Interviewer: What surface does this nanobody cover on its target, a STAS domain-containing protein from Pseudomonas?

Designer: The strands near the start of the chain and the face of an adjoining helix. The structures are predictions, and every verdict on binding is computed from them, not measured.

Interviewer: The target reads: MSEIHSREEAGRFIAAVQGELNIYSAAQLKDELLAVLGGHQQLDIDLGGVEDFDSSGVQILLMLKREAQRQGRSLTFTQHAPSVREVLDLLNLVAELGDPLVIPLDAAGDRP

The starting nanobody, numbered sequentially along its chain, reads: EVQLVESGGGLVQAGGSLRLSCVASGITVRTATLAWYRQPPGNERDWVATIGSFLTAYADSVKGRFTVSRDNAKNTLYLQMNSLEPEDTATYYCWDPRYDIWGQGTLVTVSS

Structure prediction before any mutation:
């Protein structure tokens, strides 16, 4: 199942998504994260606890980033779990959704 | 038509308790994502708490003192406020971010 654990730091709201971010949970998680975004100029979404991630999850992350941009608010994804990182690498979406994430290691890259 | 109506505000001594209600129509509180905000006199609205299916979150200034909950039978959202301080004086609003609907507000005054 899914949970969101939250905290505030220096006016930044940090929402940690735990568990599933997939077709079964993505729409409701979007609504709840949008509710939080509407209350904060800066929102960090911590993806370190995401254990199950699919294309519905990708769509939700894209929608959140675009909506934050439209509203002139700052939204940053952080702590990308391996499952999230792999999907973003496969879809070449690190630039859009991997904010502090390092550049993807493709065929030209070296293992860190 | 979606409507939110707050009630339960009043004058209370510091250290006291008060429970606010937000009665909803046109939406089902059991499945909604709803938030409490407050506007201190002469200041901007501040986020207080959010409740959804995956998230129950509080501003740091109210953690441990305020509790948000639902009564699904009455289609009502509650904010239980304990250990009230003069800094909690504000008009309290209920918000549904999905429809961008606010209630009229209910005034809470905490005297020292």
């Amino acid at each position: 199942m899914s949970e969101i654990h939250s905290r505030e730091e220096a006016g930044r709201f940090i929402a940690a998504v735990q568990g599933e971010l997939n077709i079964y949970s993505a729409a409701q998680l979007k609504d709840e994260l949008l509710a939080v975004l509407g209350g904060h100029q800066q929102l960090d979404i911590d993806l370190g606890g995401v254990e199950d991630f699919d294309s519905s999850g990708v769509q939700i992350l894209l929608m959140l980033k675009r909506e934050a941009q439209r509203q002139g608010r700052s939204l940053t994804f952080t702590q990308h779990a391996p499952s999230v990182r792999e999907v973003l690498d496969l879809l070449n979406l690190v630039a859009e959704l991997g904010d502090p994430l390092v550049i993807p290691l493709d065929a030209a890259g070296d293992r860190p | 038509e979606v409507q939110l109506v707050e009630s339960g505000g009043g004058l209370v001594q510091a250290g006291g308790s008060l429970r606010l209600s937000c009665v909803a129509s046109g939406i089902t509180v059991r499945t909604a994502t709803l938030a409490w905000y407050r506007q201190p006199p002469g200041n901007e609205r501040d986020w207080v708490a959010t409740i959804g299916s995956f998230l129950t979150a509080y501003a740091d200034s109210v953690k441990g003192r305020f509790t948000v909950s639902r009564d699904n039978a009455k289609n009502t959202l509650y904010l239980q406020m304990n250990s009230l301080e003069p800094e909690d004086t504000a008009t309290y609003y209920c918000w549904d971010p999905r429809y961008d609907i606010w209630g009229q507000g209910t005034l809470v005054t905490v005297s020292s």

How do they meet?

Designer: In CDR2, the binder's F54 nestles among target residues including I4, Q28 and L29, and its backbone hydrogen-bonds to I4. The backbone from S53 to L55 hydrogen-bonds to target E32. CDR1 meets target Q28 and E32, CDR3 rests on A35, and the framework reaches F13, G39 and H40. This is our working design until a trial betters it.

Interviewer: The first trial makes S53T and F54P. What is the predicted consequence for binding?

Designer: A steep decline, with no reliable pose. Proline removes the ring and the backbone NH at 54, probably undermining the pairing with target I4. Threonine adds a branch beside target Q28, and may share the blame.

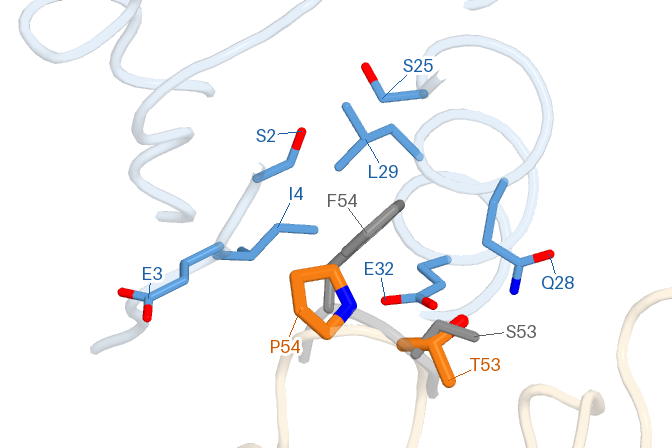
F54P and S53T on the earlier pose near target I4, Q28 and E32, with old side chains gray, new ones orange and target residues blue. Only one of the repeated predictions is pictured each time, with dashes for its possible hydrogen bonds; only those that persist from model to model count as bonds in the text.

Interviewer: Do T33M, S53Q, F54I and A57Q together make the association less stable?

Designer: Yes, much less, in the prediction, and the binder's placement becomes uncertain. Methionine gives up the hydroxyl that T33 offers target Q28, while isoleucine replaces a flat ring with a branched chain. Both glutamines add length, so no single cause stands out.

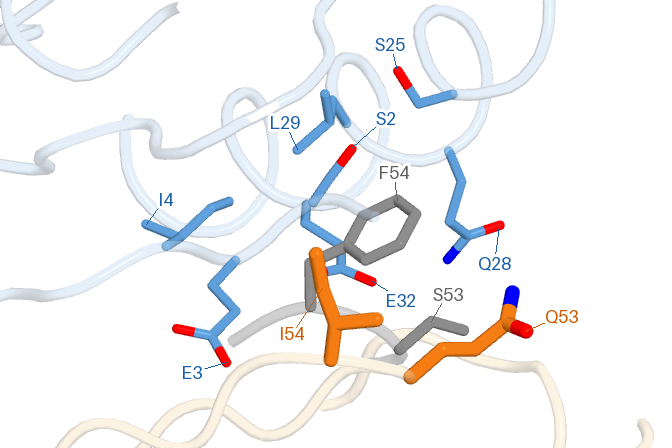
F54I and S53Q laid onto the earlier pose, with target I4, Q28, L29 and E32.

Interviewer: Would G52Y with A59R leave it binding any differently?

Designer: Yes, it is predicted to bind far more weakly, without a clear pose. The binder's G52 grazes target E32, and A59 has no lasting contact. I suspect there is little room for tyrosine against the helix, though arginine could also contribute.

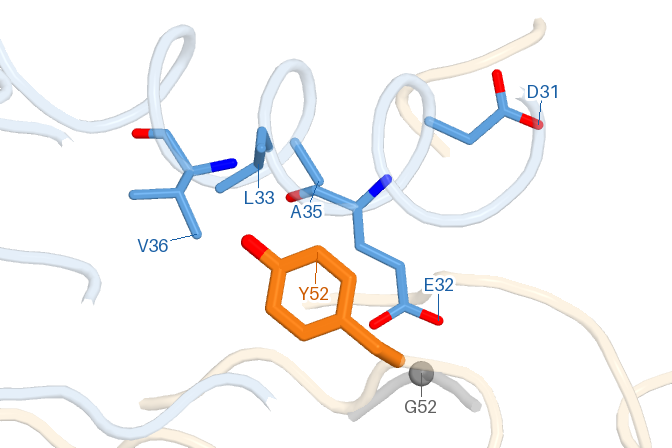
G52Y placed on the earlier pose beside target D31, E32 and A35.

Interviewer: Could T33W cost the binder some grip?

Designer: Yes, the predicted grip loosens drastically. This CDR1 threonine hydrogen-bonds to target Q28 and lies against E32. Tryptophan yields no dependable pose, which suggests its double ring is too large for the space.

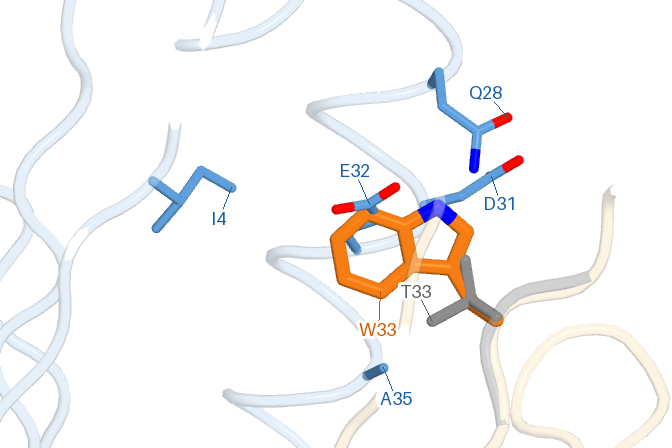
T33W overlaid on the earlier pose, near target Q28, D31, E32 and A35.

Interviewer: Briefly, A57Y and binding?

Designer: It severely impairs predicted binding and leaves the pose in doubt. The binder's A57 only brushes target S6 and F13. Light contact need not mean spare room: tyrosine may hold CDR2 away from the strands.

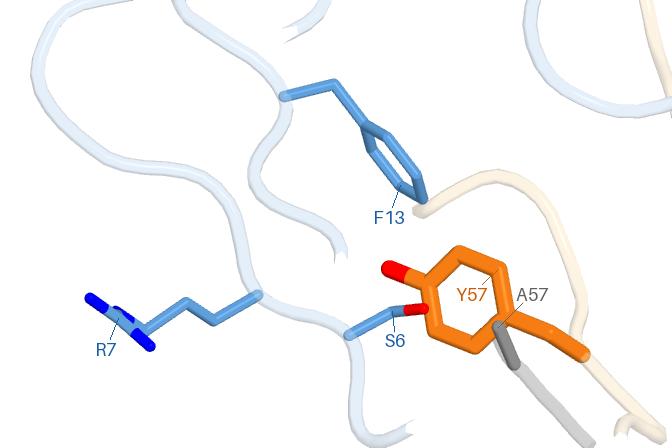
A57Y with target S6, R7 and F13.

Interviewer: How would you sum up G52K, F54Y, A59T and W95Y together?

Designer: A large predicted decline, with no settled pose. Lysine could complement target E32, but must fit where there was only glycine. Position 54 gains a hydroxyl near target I4 and L29, and the ring resting on A35 shrinks. Their effects can't be separated.

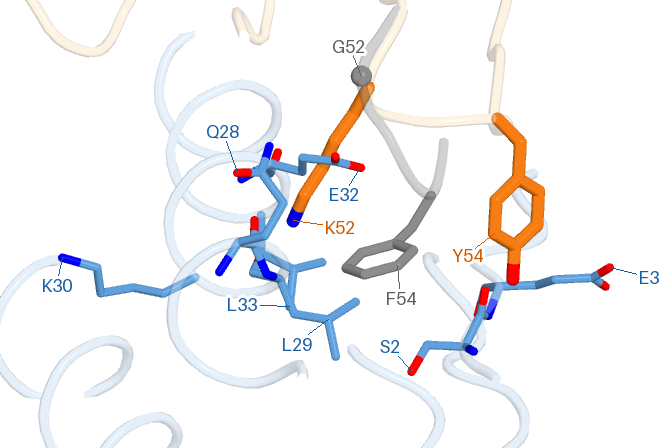
F54Y and G52K on the earlier pose, with target Q28, L29 and E32.

Interviewer: Does L55G destabilize the complex?

Designer: Yes, greatly, according to a prediction that cannot place the binder firmly. L55 leans on target I4 while its backbone bonds to E32. Glycine removes that hydrophobic side chain and probably makes the loop too flexible.

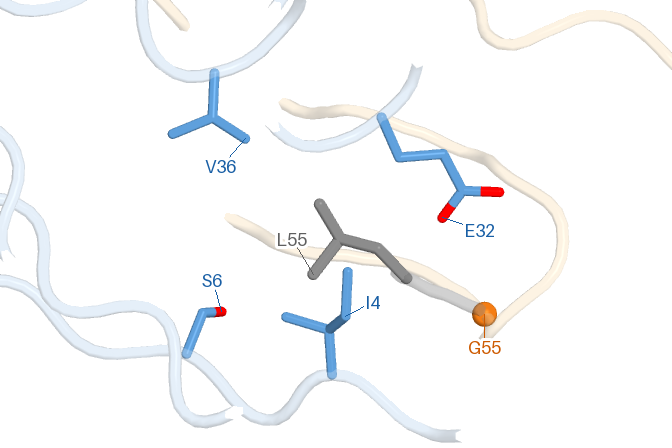
L55G superimposed on the earlier pose, near target I4, S6, E32 and V36.

Interviewer: Would T33K, F54W, L55M and W95V change how it binds?

Designer: Yes, much weaker binding is expected, and no convincing pose emerges. Side chains grow against target E32 and in the niche by I4, while valine offers A35 less surface than tryptophan. Crowding is plausible, but no edit is isolated.

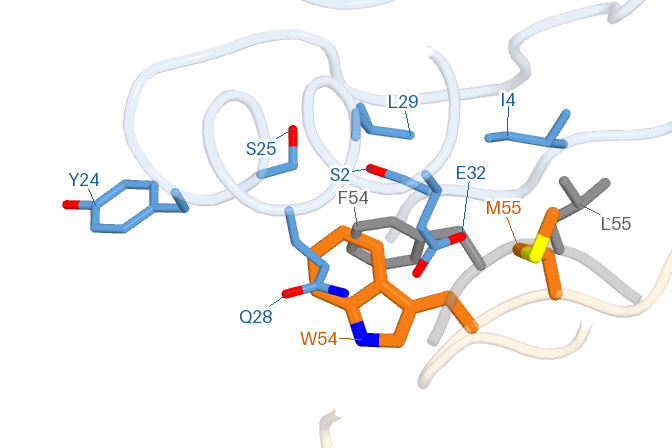
F54W and L55M on the earlier pose, among target I4, Q28, L29 and E32.

Interviewer: Could S53G loosen its hold?

Designer: Yes, the modelled hold loosens, though less drastically, and the pose is uncertain. The serine touches target Q28 and its backbone bonds to E32. Glycine could still make that bond, so added flexibility, next to the binder's G52, is a likely cause.

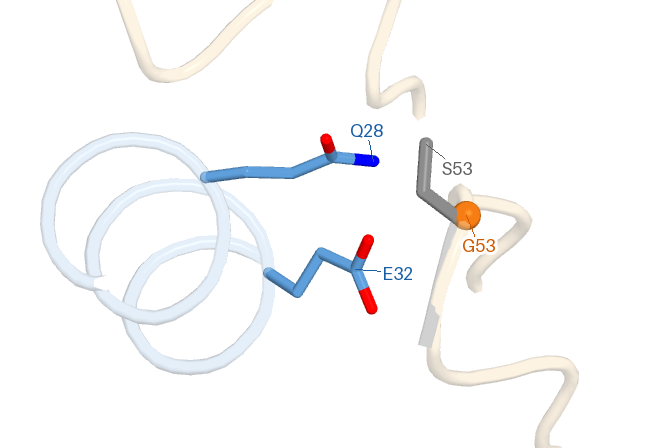
S53G beside target Q28 and E32.

Interviewer: In short, F54N and binding?

Designer: It impairs predicted binding, with no trustworthy pose. Asparagine keeps the backbone NH, but puts a small polar amide where the ring meets target I4 and L29. That niche seems to want a hydrophobic occupant.

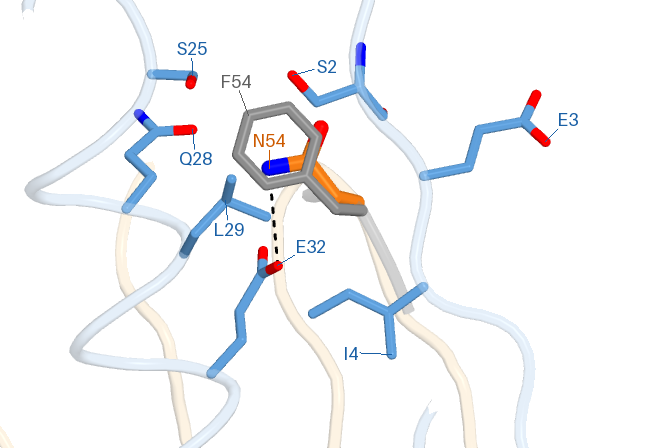
F54N with target I4, Q28, L29 and E32.

Interviewer: What is the verdict on T33S, S53P, F54L and P97Y?

Designer: A sharp decline in predicted binding, with the pose unresolved. Proline at 53 constrains a backbone that bonds to target E32, making it a suspect. But side chains also shrink at 33 and 54, and one grows beside target A35, so none can be judged individually.

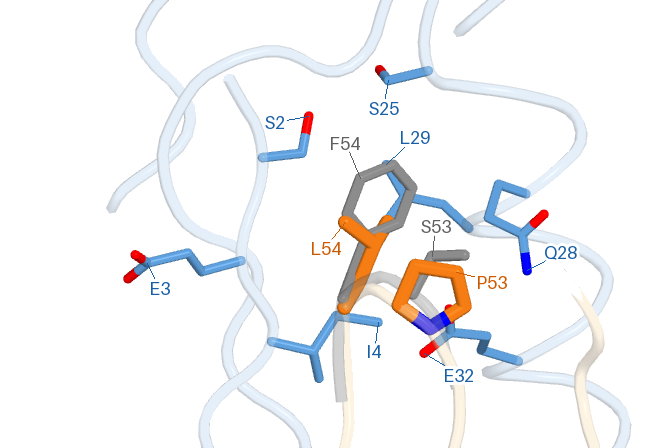
F54L and S53P near target I4, Q28 and E32.

Interviewer: Do F54L and T56S make the association less stable?

Designer: Yes, the computed association is far less stable and has no clear geometry. Leucine stays hydrophobic but offers target I4 and L29 less surface. The binder's T56 has no regular contact, though its branch may stiffen the backbone. Either loss could matter.

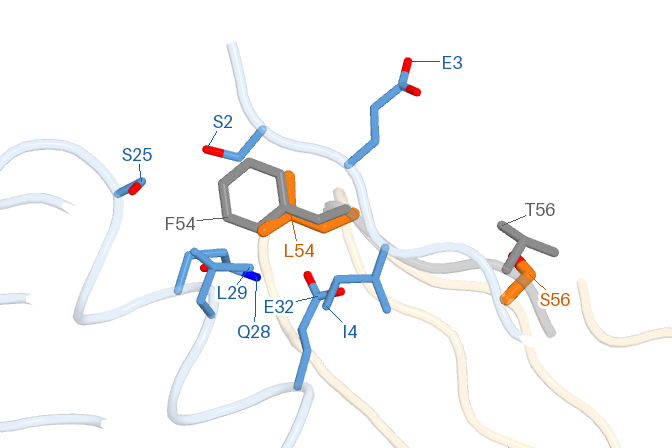
F54L and T56S, with target I4, Q28, L29 and E32.

Interviewer: Would it bind differently with T33K, T50S, F54Y and A57M?

Designer: Yes, far more weakly, by prediction, with no firm placement. Lysine and methionine put long chains by target E32 and F13 respectively, where short ones sat. Position 54 gains a hydroxyl, and 50, which skims target A35, loses a methyl. The cause remains open.

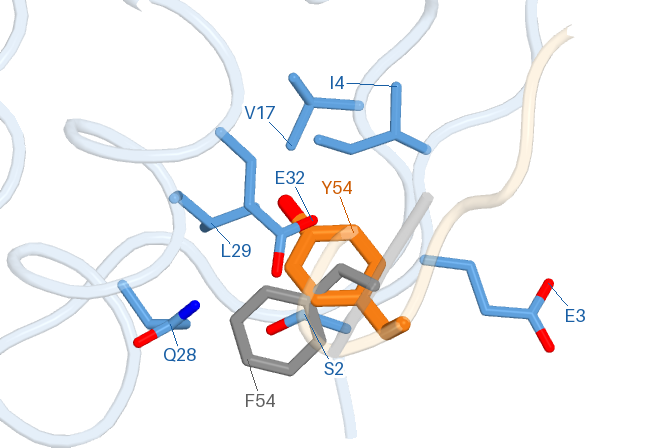
F54Y laid over the earlier pose, near target I4, V17 and L29.

Interviewer: Could T33R with L55N weaken the grip?

Designer: Yes, the expected grip is much looser, and the pose unreliable. Arginine's charge suits target D31 and E32, but its size may not. Meanwhile, asparagine puts a polar group where leucine touched target I4.

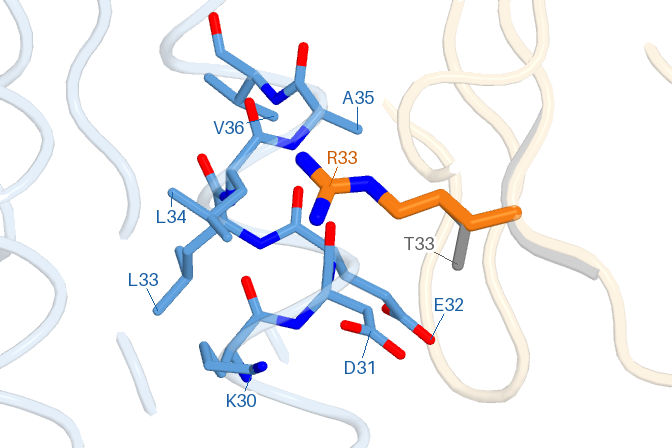
T33R on the earlier pose, beside target D31, E32 and A35.

Interviewer: Briefly, T31Q with P97Y?

Designer: They greatly improve predicted binding, and both enter the working design. In CDR3, proline touched only target A35, while tyrosine spreads across D31, L34 and A35. The binder's T50 and L55 also pick up target V36. Position 31 merely grazes target Q28 before and after, so tyrosine is the likelier contributor, although it isn't tested alone.

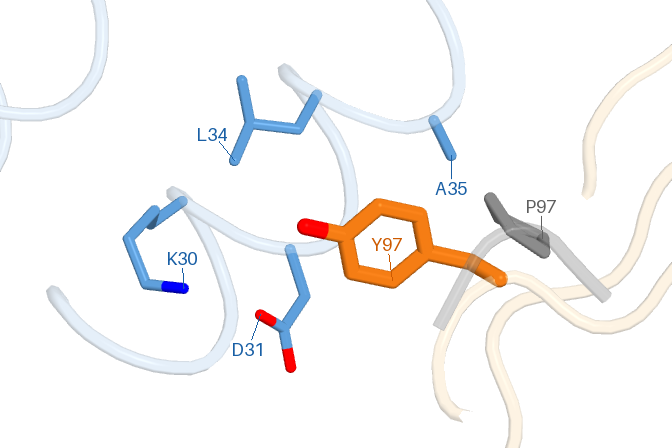
P97Y with target K30, D31, L34 and A35.

Interviewer: On that design, what is the consequence of S53D and F54L?

Designer: Essentially none for predicted binding, so the working design stays. The backbone bonds to target I4 and E32 survive. Leucine loses touch with target E3 and S25 but retains I4, Q28 and L29, while the binder's T33 loses its bond to Q28. Leucine can evidently serve here, perhaps helped by the broader CDR3 contact, although its companion edits also differ from before.

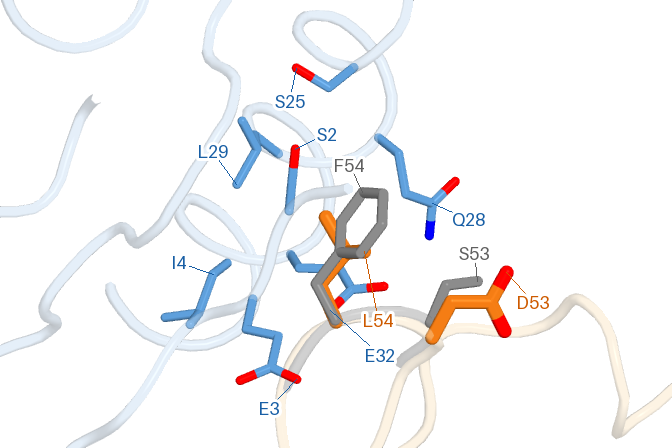
F54L and S53D among target I4, Q28, L29 and E32.

Interviewer: Does T33V make the association less stable?

Designer: No, it is predicted to become more stable, and valine is carried forward. It matches threonine's shape without the hydroxyl, giving up the bond to target Q28 and resting against D31 and E32. The binder's S53 and R98 now hydrogen-bond to Q28 instead, while its Y37 loses a bond to target G39. Compact size seems to matter more at 33 than polarity.

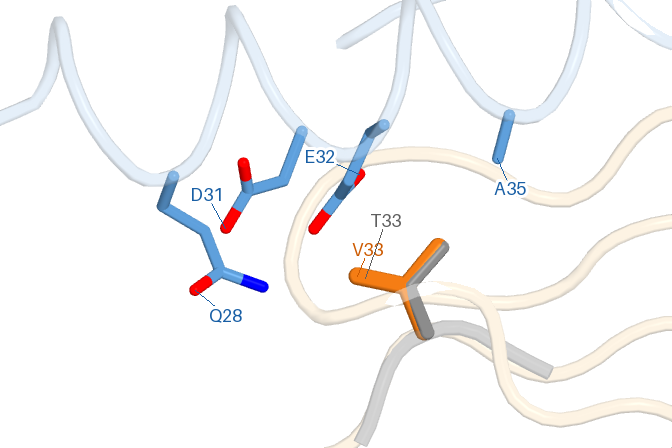
T33V with target Q28, D31, E32 and A35.

Interviewer: Would R30G, S53R, L55I and A57G leave it binding any differently?

Designer: Yes, more strongly in the prediction, and all are kept. The pose shifts. G57 makes a backbone hydrogen bond to target S6, which alanine only brushed, and I55 keeps target I4 while trading V36 for S6. R53 gives up target Q28 but retains the backbone bond to E32. Position 30 has no stable contact either way.

The binder's V33 moves from target D31 to A35, W47 exchanges G39 for R7 and E8, and T50 leaves V36. Glycine may let CDR2 approach the strand more closely, but credit belongs to the group.

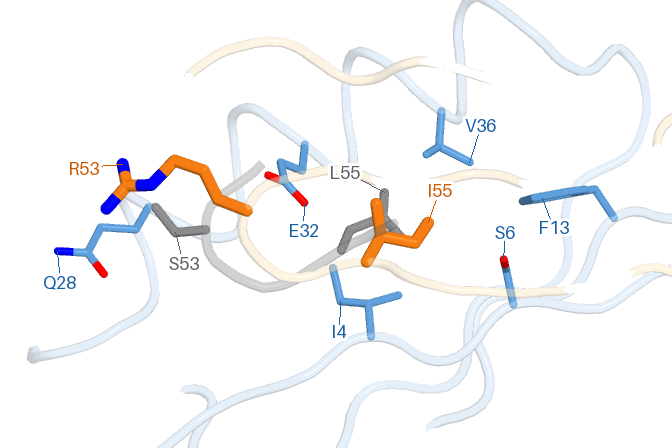
L55I and S53R, with target I4, S6, Q28 and E32.

Interviewer: Which design is best overall?

Designer: That last one, with a confidently modelled interface and much stronger predicted binding than the start. It carries R30G, T31Q, T33V, S53R, L55I, A57G and P97Y, and reads: EVQLVESGGGLVQAGGSLRLSCVASGITVGQAVLAWYRQPPGNERDWVATIGRFITGYADSVKGRFTVSRDNAKNTLYLQMNSLEPEDTATYYCWDYRYDIWGQGTLVTVSS

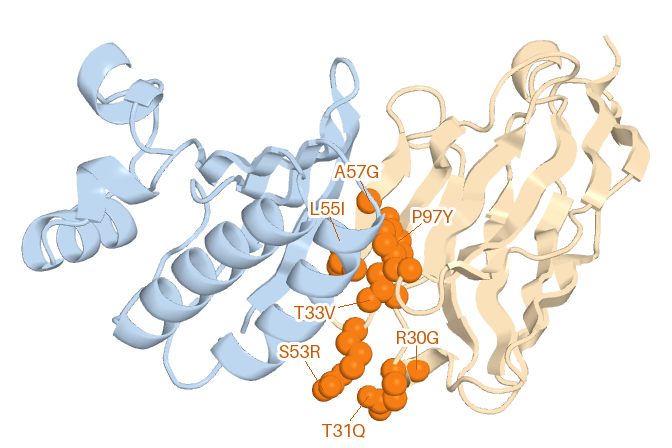
The whole final complex, target pale blue and binder pale orange, with side chains that differ from the start as orange spheres.

Interviewer: So what does this target want from a binder?

Designer: The predictions favor a CDR2 that runs along the target's strand. The backbones of binder F54, T56, G57 and Y58 hydrogen-bond to target I4 or S6, while the backbone from 53 to 55 holds E32. They favor hydrophobic side chains at 54 and 55, with phenylalanine the safer choice at 54, and a tiny residue at 57. Position 53 can accept serine, aspartate or arginine.

On the helix side, they favor compact valine at 33 and a broad aromatic at 97, where tyrosine finally covers target A35, V36 and G39 and hydrogen-bonds to H40. The binder's W95 rests on target G39, and W47 on R7, E8 and F13.

They argue against bulk at 33 or 57, glycine at 53 or 55, and asparagine at 54. Proline at 53 or 54 and large residues at 52 also look risky, though those appear only alongside other edits.